# Mutating a nanobody against a DUF1318 protein

The target is a DUF1318 domain-containing protein from Pseudomonadota.

Target sequence: MKTLIKACLLSLLLMTHATFAADLSTAKQQGWVGEQNNGYLGLVRSDAPADVKALLADVNAQRKAEFTQIARKNGIAEAEAARIFAREAETRTVPGNYIQNPAGGWVKK

Starting nanobody, numbered sequentially along the chain: DVQLVESGGGLVQPGGSLRLSCAASGRPLVRYVMGWFRQAPGKEREFIGAISPLGSTTYYAVSEKGRFTISRDNSKNTLYLQMNSLRPEDTAVYYCAAADTIDITRNEADYEYWGQGTLVTVSS

This is the structural model for those sequences.
């Protein structure tokens, strides 16, 4: 009963093989995605294109796997590992790209 | 700066295996996504795969079909590429590269630091 699963895998495969016009750097520079306070990417604009939303989801899944490993190695909660990363991500964000202020609003750095 | 040096290349028969190493100096690799690329004679450089800073995620180009395994040992500041079931078409110069990000990327332009390459020749 796995026709839907095969279609999902095919879509994921096509996304990984696509001549992806937007990459993460481009998506950030164009103002579609930004660094959240919680260590994950967020949509700055809710009307982002479908390929940007798919990129966001893929990046966040990969980040979660890394935060799980950081948390396990350091004996801390996963959310704490993500928040520690969030401070580094804010520091590394290129001027003109979006970050969240303490209240959760989007600000260009 | 990060300096990267590949080793382990050489001549191998079809069906054989090789393990490439990429030794880093200058800065710890632990903050970088690491990638492997290759360039066959007369072809553009192609992405093989990448590994996240702590090794939680690996991503491979579909063309490898499970023959290659990327690993890293951050305590030794070293990246590895295990290549099995080698074919003449795998003949290329192999490069390691580092991107200052936590996020896996196959985009060559995201990689700031590159090794000089090591030659792998698969031939009888």

Every structure and outcome here comes from a model's prediction, not from an experiment.

## S56D and I104L

Following S56D and I104L, the complex shows severely impaired predicted binding. In the parent, Ser56 of the binder's CDR2 loop hydrogen-bonds to target Glu66, Gln69 and the Ala65 backbone, while Ile104 of CDR3 rests against target Gln62. The mutant has no reliable pose. Aspartate might repel Glu66, but either mutation could be responsible.

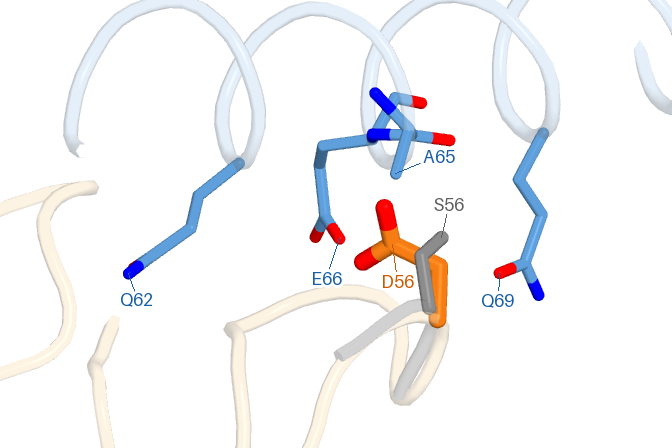
S56D laid onto the parent's pose near target Ala65, Glu66 and Gln69, with the old side chain gray, the new one orange and target residues blue. These views use one predicted model apiece and draw its polar contacts as dashes; the text follows the consensus of the predictions, so the two can differ.

## R31N and R106V

R31N with R106V is predicted to make the nanobody a looser binder than the parent. Arg31 in CDR1 sits near the like-charged target Arg92, and Arg106 in CDR3 only grazes target Ala18. Removing a repulsion sounds helpful, but the model cannot place this mutant with confidence, and the old contacts do not explain why.

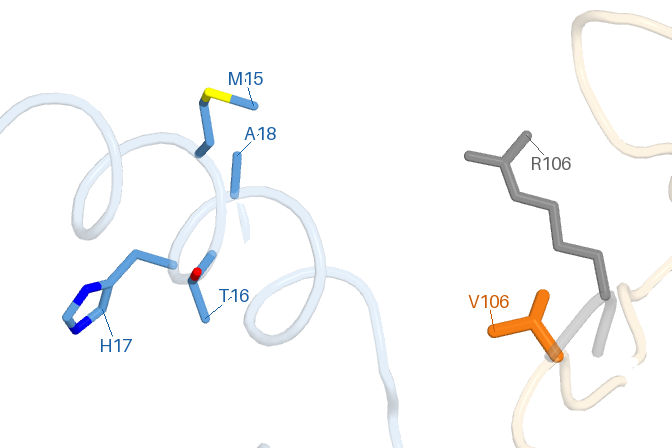
R106V beside target Met15, Thr16, His17 and Ala18.

## S56A and R106N

For S56A with R106N, the model expects binding to hold roughly level, so the parent stays. Binder Ala56 gives up serine's hydrogen bonds but still nestles against target Ala65, Glu66 and Gln69. Binder Asn106 makes no lasting contact, and binder Pro53 now meets Glu66. The serine hydroxyl appears dispensable.

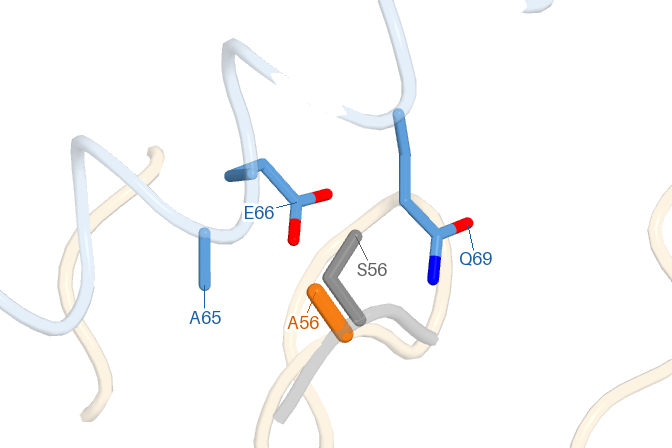
S56A with target Ala65, Glu66 and Gln69.

## R31L and S56I

The mutant carrying R31L and S56I shows a large loss of predicted affinity. It removes the positive charge near target Arg92 and the serine that bonds to target Glu66 and Gln69, and no dependable pose emerges. Branched isoleucine may be too bulky so close to the helix, though R31L could also contribute.

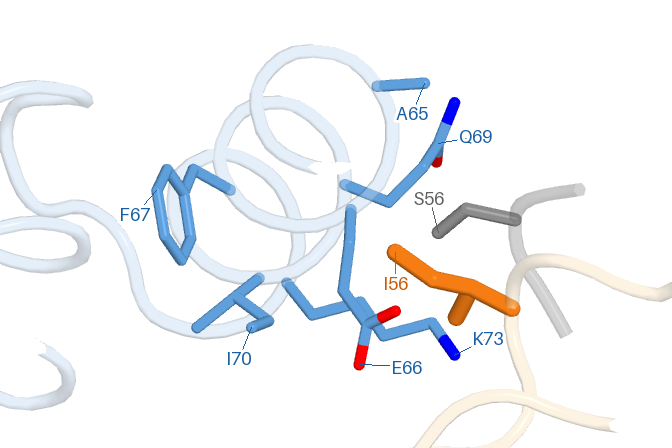
S56I with target Ala65, Glu66, Gln69 and Ile70.

## S56A and R106V

Following S56A and R106V, modelled binding is greatly impaired, and the pose is uncertain. This mutant differs from the tolerated S56A and R106N pair only at binder position 106, which implicates valine. The original arginine merely brushes target Ala18, so an effect on CDR3's shape is more plausible than a lost contact.

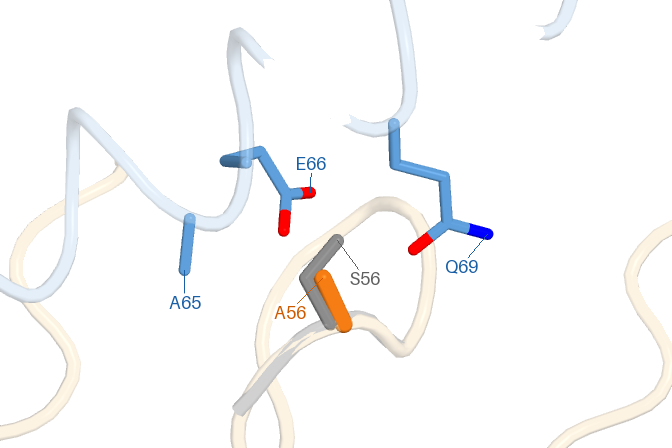
S56A laid onto the parent's pose beside target Ala65, Glu66 and Gln69.

## L54M and R106A

L54M with R106A is expected to give a much looser binder. In CDR2, Leu54 lies against target Glu66 and Ile70, with a backbone hydrogen bond to Glu66. The mutant cannot be placed reliably. Flexible methionine may fit that patch less well, or binder Arg106 may matter more than its faint contact suggests.

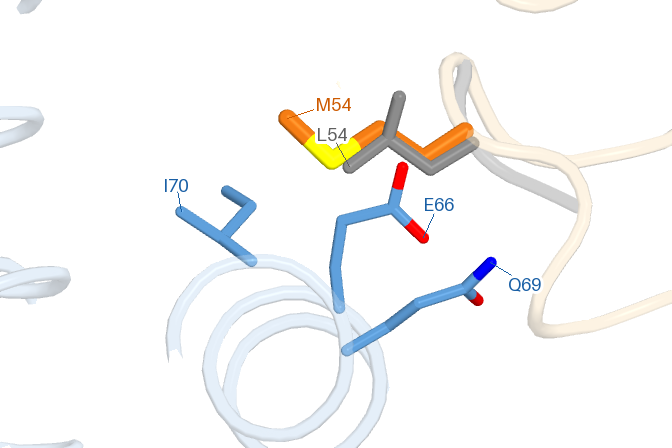
L54M laid onto the parent's pose near target Glu66, Gln69 and Ile70.

## S56A and I102F

For S56A with I102F, the model expects binding to rise, and this mutant becomes the parent. In CDR3, Ile102 touches target Glu66 and Phe85. Phe102 keeps both and also reaches target Arg63, Phe67 and Ile70, while binder Ala56 stays against the helix.

An aromatic ring plausibly fills this largely hydrophobic patch more fully. That makes I102F the likelier contributor, although it is not tested alone.

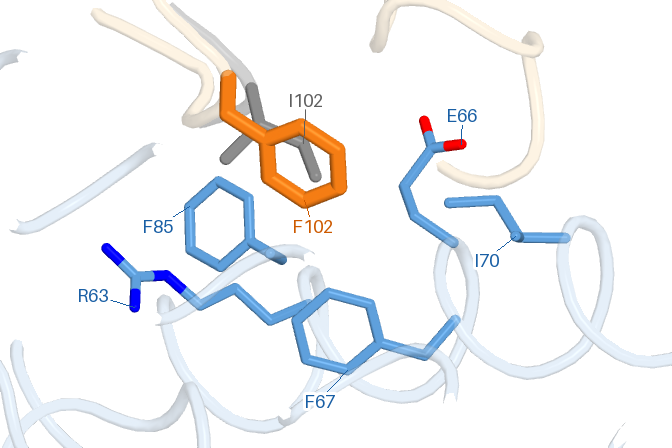
I102F among target Arg63, Glu66, Phe67, Ile70 and Phe85.

## P53N and L54N

The P53N and L54N mutant suffers a steep drop in predicted affinity. In the parent's CDR2, Pro53 skims target Glu66, and Leu54 covers target Glu66, Gln69 and Ile70. The mutant finds no convincing pose. The asparagines may sacrifice both proline's rigidity and leucine's hydrophobic surface.

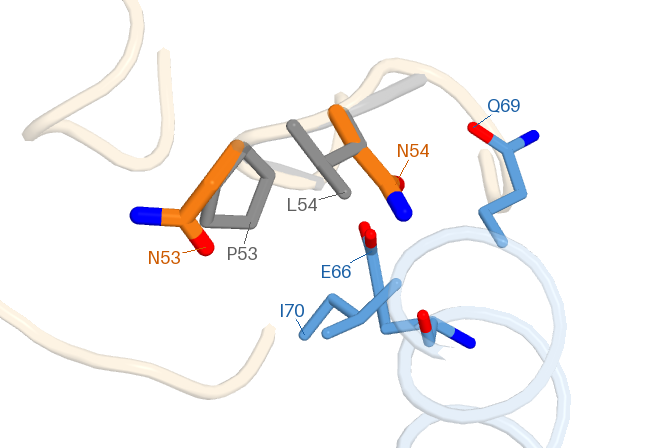
P53N and L54N laid onto the parent's pose near target Glu66, Gln69 and Ile70.

## P53L and D103S

Following P53L and D103S, the complex shows far weaker predicted binding. Binder Asp103 forms a salt bridge with target Arg63 and sits against target Leu24 and Val59. Neutral serine cannot supply that charge pairing, a plausible cause. With no trustworthy pose and the binder's Pro53 also gone, this remains an inference.

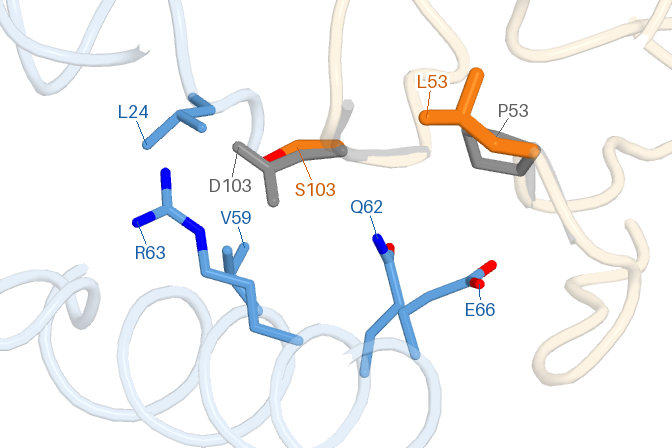
D103S and P53L laid onto the parent's pose near target Leu24, Val59, Arg63 and Glu66.

## F102I and D103T

F102I with D103T is predicted to loosen binding greatly. The binder loses both the ring that reaches target Phe67 and the charge that pairs with target Arg63. Either loss could matter, and the mutant's pose is too uncertain to read.

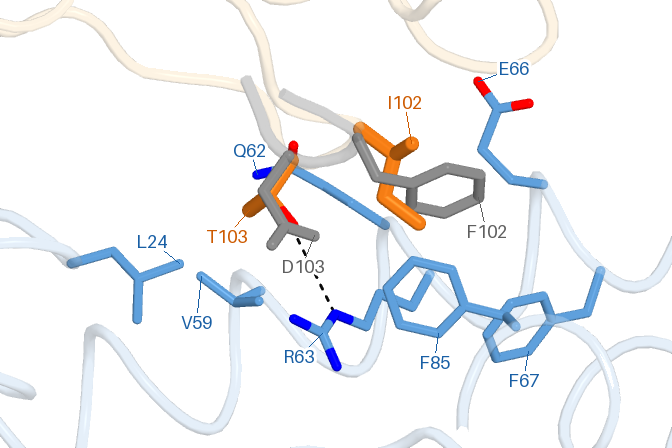
F102I and D103T with target Leu24, Val59, Arg63, Phe67 and Phe85.

## L54V and D110E

For L54V with D110E, the model expects binding to rise sharply, and both mutations are carried forward. Binder Val54 keeps leucine's contacts and adds a backbone hydrogen bond to target Gln69. In CDR3, Glu110 remains near the like-charged target Asp23.

Elsewhere, binder Asp100 loses a backbone hydrogen bond to target Arg92, and binder Ile104 eases off target Gln62. The shorter valine may let CDR2 settle closer, but the contacts do not fully explain so large a gain.

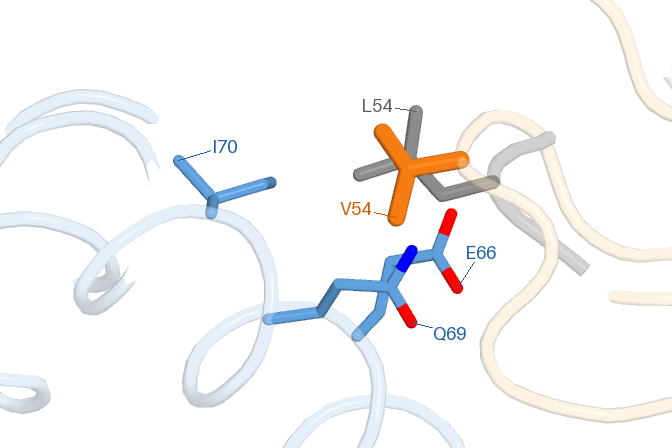
L54V with target Glu66, Gln69 and Ile70.

## G55A and D100Y

The G55A and D100Y mutant shows a large predicted affinity loss. Binder Tyr100 trades aspartate's salt bridge with target Arg92 for packing and a backbone hydrogen bond there, plus a hydrogen bond to target Glu88. Binder Ala55 engages target Ala65 and Glu66 where glycine makes little contact.

Meanwhile, binder Val54 and Ala56 lose backbone hydrogen bonds to target Gln69 and Glu66, respectively. The new contacts apparently cannot repay the lost charge pair and the disturbance to CDR2.

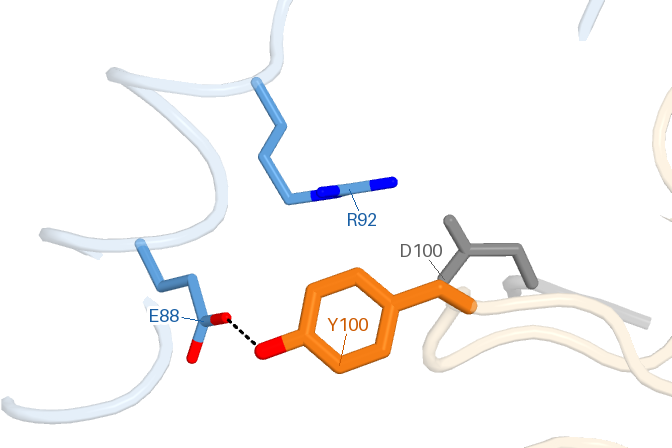
D100Y with target Glu88 and Arg92.

## R31K and D103Y

Following R31K and D103Y, computed binding is badly impaired, with no settled pose. Lysine preserves the binder's positive charge near target Arg92. Tyrosine is the more drastic change, removing the acid that pairs with target Arg63 and possibly crowding target Leu24 and Val59.

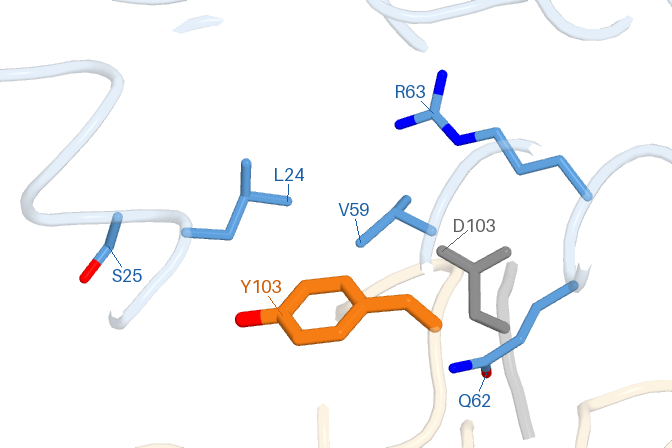
D103Y with target Leu24, Ser25, Val59, Gln62 and Arg63.

## P53A and I104K

P53A with I104K is expected to make a far looser binder than the parent. Both original residues make only glancing contact. Binder Ala53 gains a backbone hydrogen bond to target Glu66, and binder Lys104 hydrogen-bonds to target Gln62. These contacts do not explain the decline, although losing proline could make CDR2 floppier.

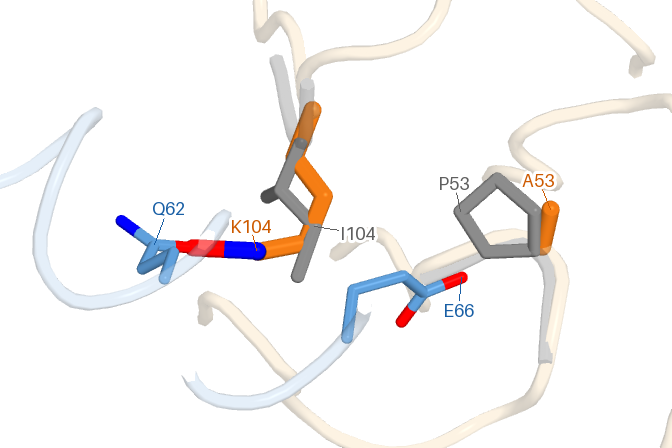
I104K and P53A with target Gln62 and Glu66.

## V54H and T57N

For V54H with T57N, the model expects binding to rise, making this the new parent. Binder His54 retains the backbone hydrogen bonds to target Glu66 and Gln69 and still lies against Glu66 and Ile70. Binder Asn57 keeps threonine's contact with target Gln62 and adds hydrogen bonds to that residue's backbone and to Glu66. Binder Phe102 also regains contact with Ile70.

Asparagine's amide seems well suited to this polar stretch of helix, though the credit belongs to the pair.

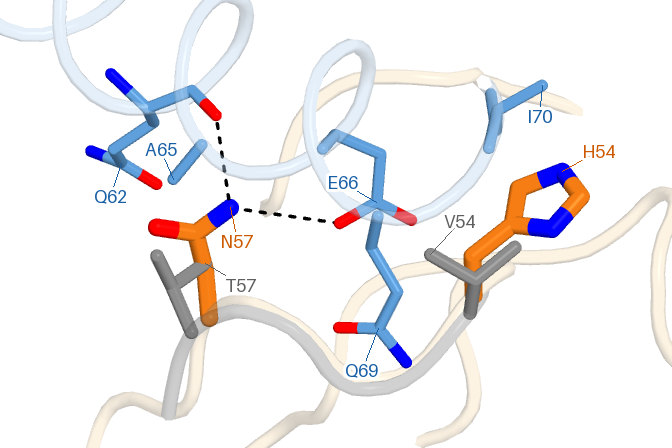
V54H and T57N with target Gln62, Glu66, Gln69 and Ile70.

## N57Y and F102D

The N57Y and F102D mutant has far lower predicted affinity and no reliable pose. Aspartate puts a charge where the binder's ring meets target Phe67 and Phe85, close to the acidic target Glu66, which is probably costly. Tyrosine also replaces the compact amide that bonds to target Gln62 and Glu66.

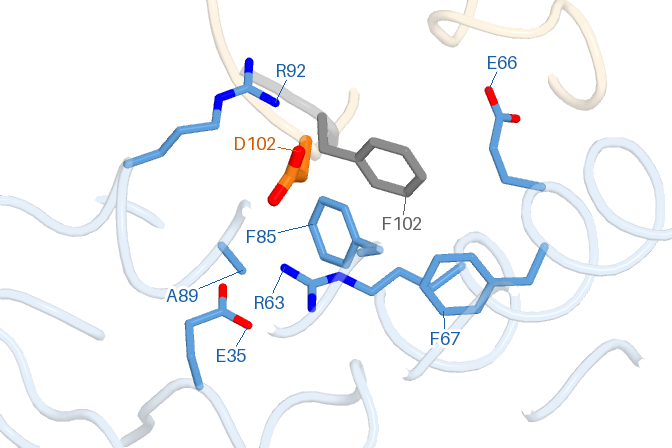
F102D laid onto the parent's pose near target Arg63, Glu66, Phe67 and Phe85.

## N57S and F102L

Following N57S and F102L, predicted binding is about unchanged, and the parent is kept. Binder Ser57 touches target Gln62 without asparagine's hydrogen bonds. Binder Leu102 keeps target Phe85 but shifts toward target Glu88, Ala89 and Arg92.

Binder Arg31 now leans on Arg92, and binder His54 swaps its backbone bond to target Gln69 for packing. This rearrangement may offset what is lost.

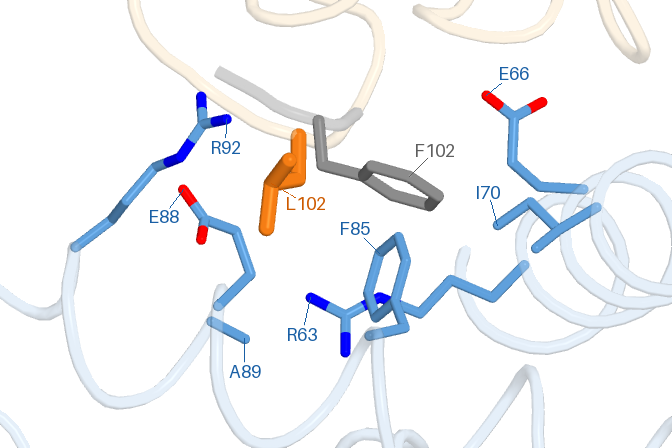
F102L with target Phe85, Glu88, Ala89 and Arg92.

## R31Y and N57L

R31Y with N57L is predicted to give a much looser binder. In this parent, Arg31 forms a salt bridge with target Glu88 and a backbone hydrogen bond to target Arg92. Tyrosine lacks the charge, and leucine brings a greasy side chain to target Gln62 and Glu66. The model finds no firm pose, and either change could be at fault.

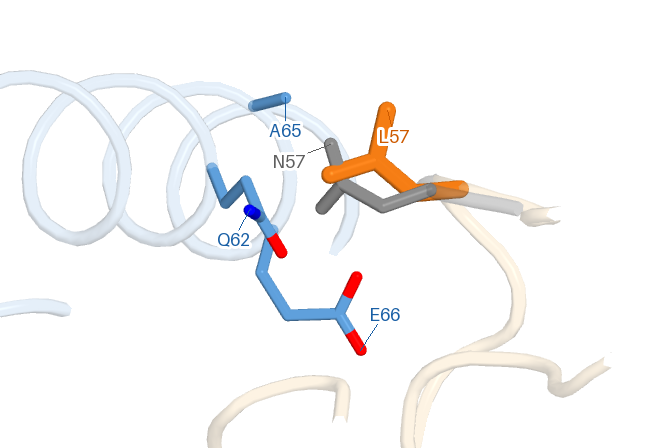
N57L with target Gln62, Ala65 and Glu66.

## R31G and H54L

The R31G and H54L mutant shows a large loss in predicted affinity. Binder Gly31 has no stable contact, giving up arginine's links to target Glu88 and Arg92. Binder Leu54 still covers target Glu66, Gln69 and Ile70, but lacks the backbone bond to Gln69. Both losses may contribute.

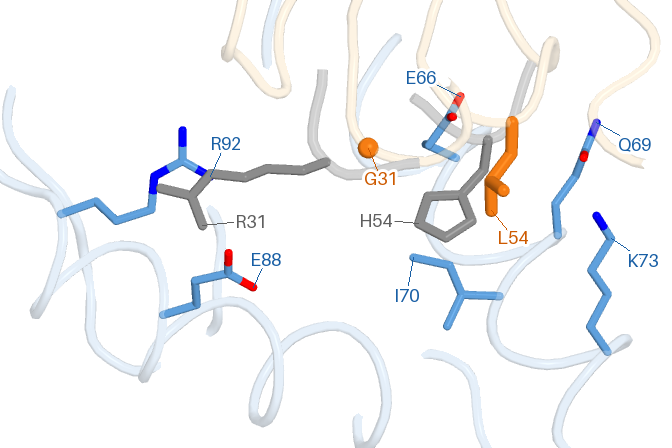
H54L and R31G with target Glu66, Gln69, Ile70, Glu88 and Arg92.

## What this target wants

The best design comes from the V54H and T57N step. Relative to the start it carries L54H, S56A, T57N, I102F and D110E, and it is predicted to bind far better, with a confidently modelled interface.

Final sequence: DVQLVESGGGLVQPGGSLRLSCAASGRPLVRYVMGWFRQAPGKEREFIGAISPHGANTYYAVSEKGRFTISRDNSKNTLYLQMNSLRPEDTAVYYCAAADTFDITRNEAEYEYWGQGTLVTVSS

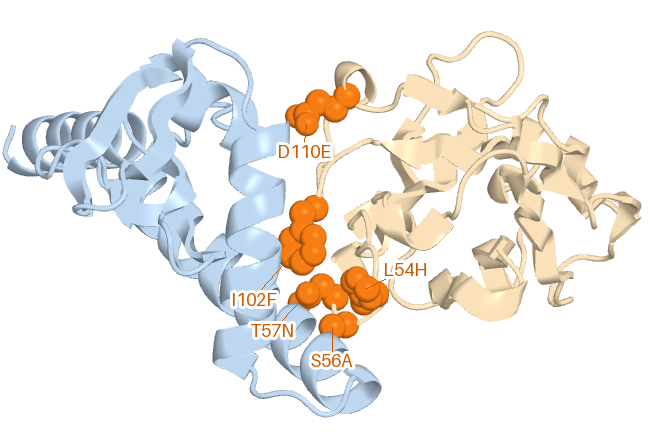
The final complex, with the target pale blue, the binder pale orange and side chains that differ from the start as orange spheres.

In the binder's CDR3, the predictions favor a hydrophobic residue at 102: phenylalanine spans target Phe67, Ile70 and Phe85, and leucine is tolerated alongside N57S. They also favor keeping the salt bridges from binder Asp103, Asp100 and Arg31 to target Arg63, Arg92 and Glu88, respectively.

In CDR2, they favor a close fit along the target helix from Gln62 to Ile70. That means binder Ser52 bonding to target Glu66, valine or histidine at 54, a small residue at 56, and a compact polar one such as asparagine at 57.

The predictions discourage aspartate or isoleucine at binder position 56, large hydrophobic residues at 57, an acid at 102, valine at 106 and replacing Pro53. Because the mutations come in pairs, most of these preferences are inferences, and added contacts alone do not guarantee better predicted binding.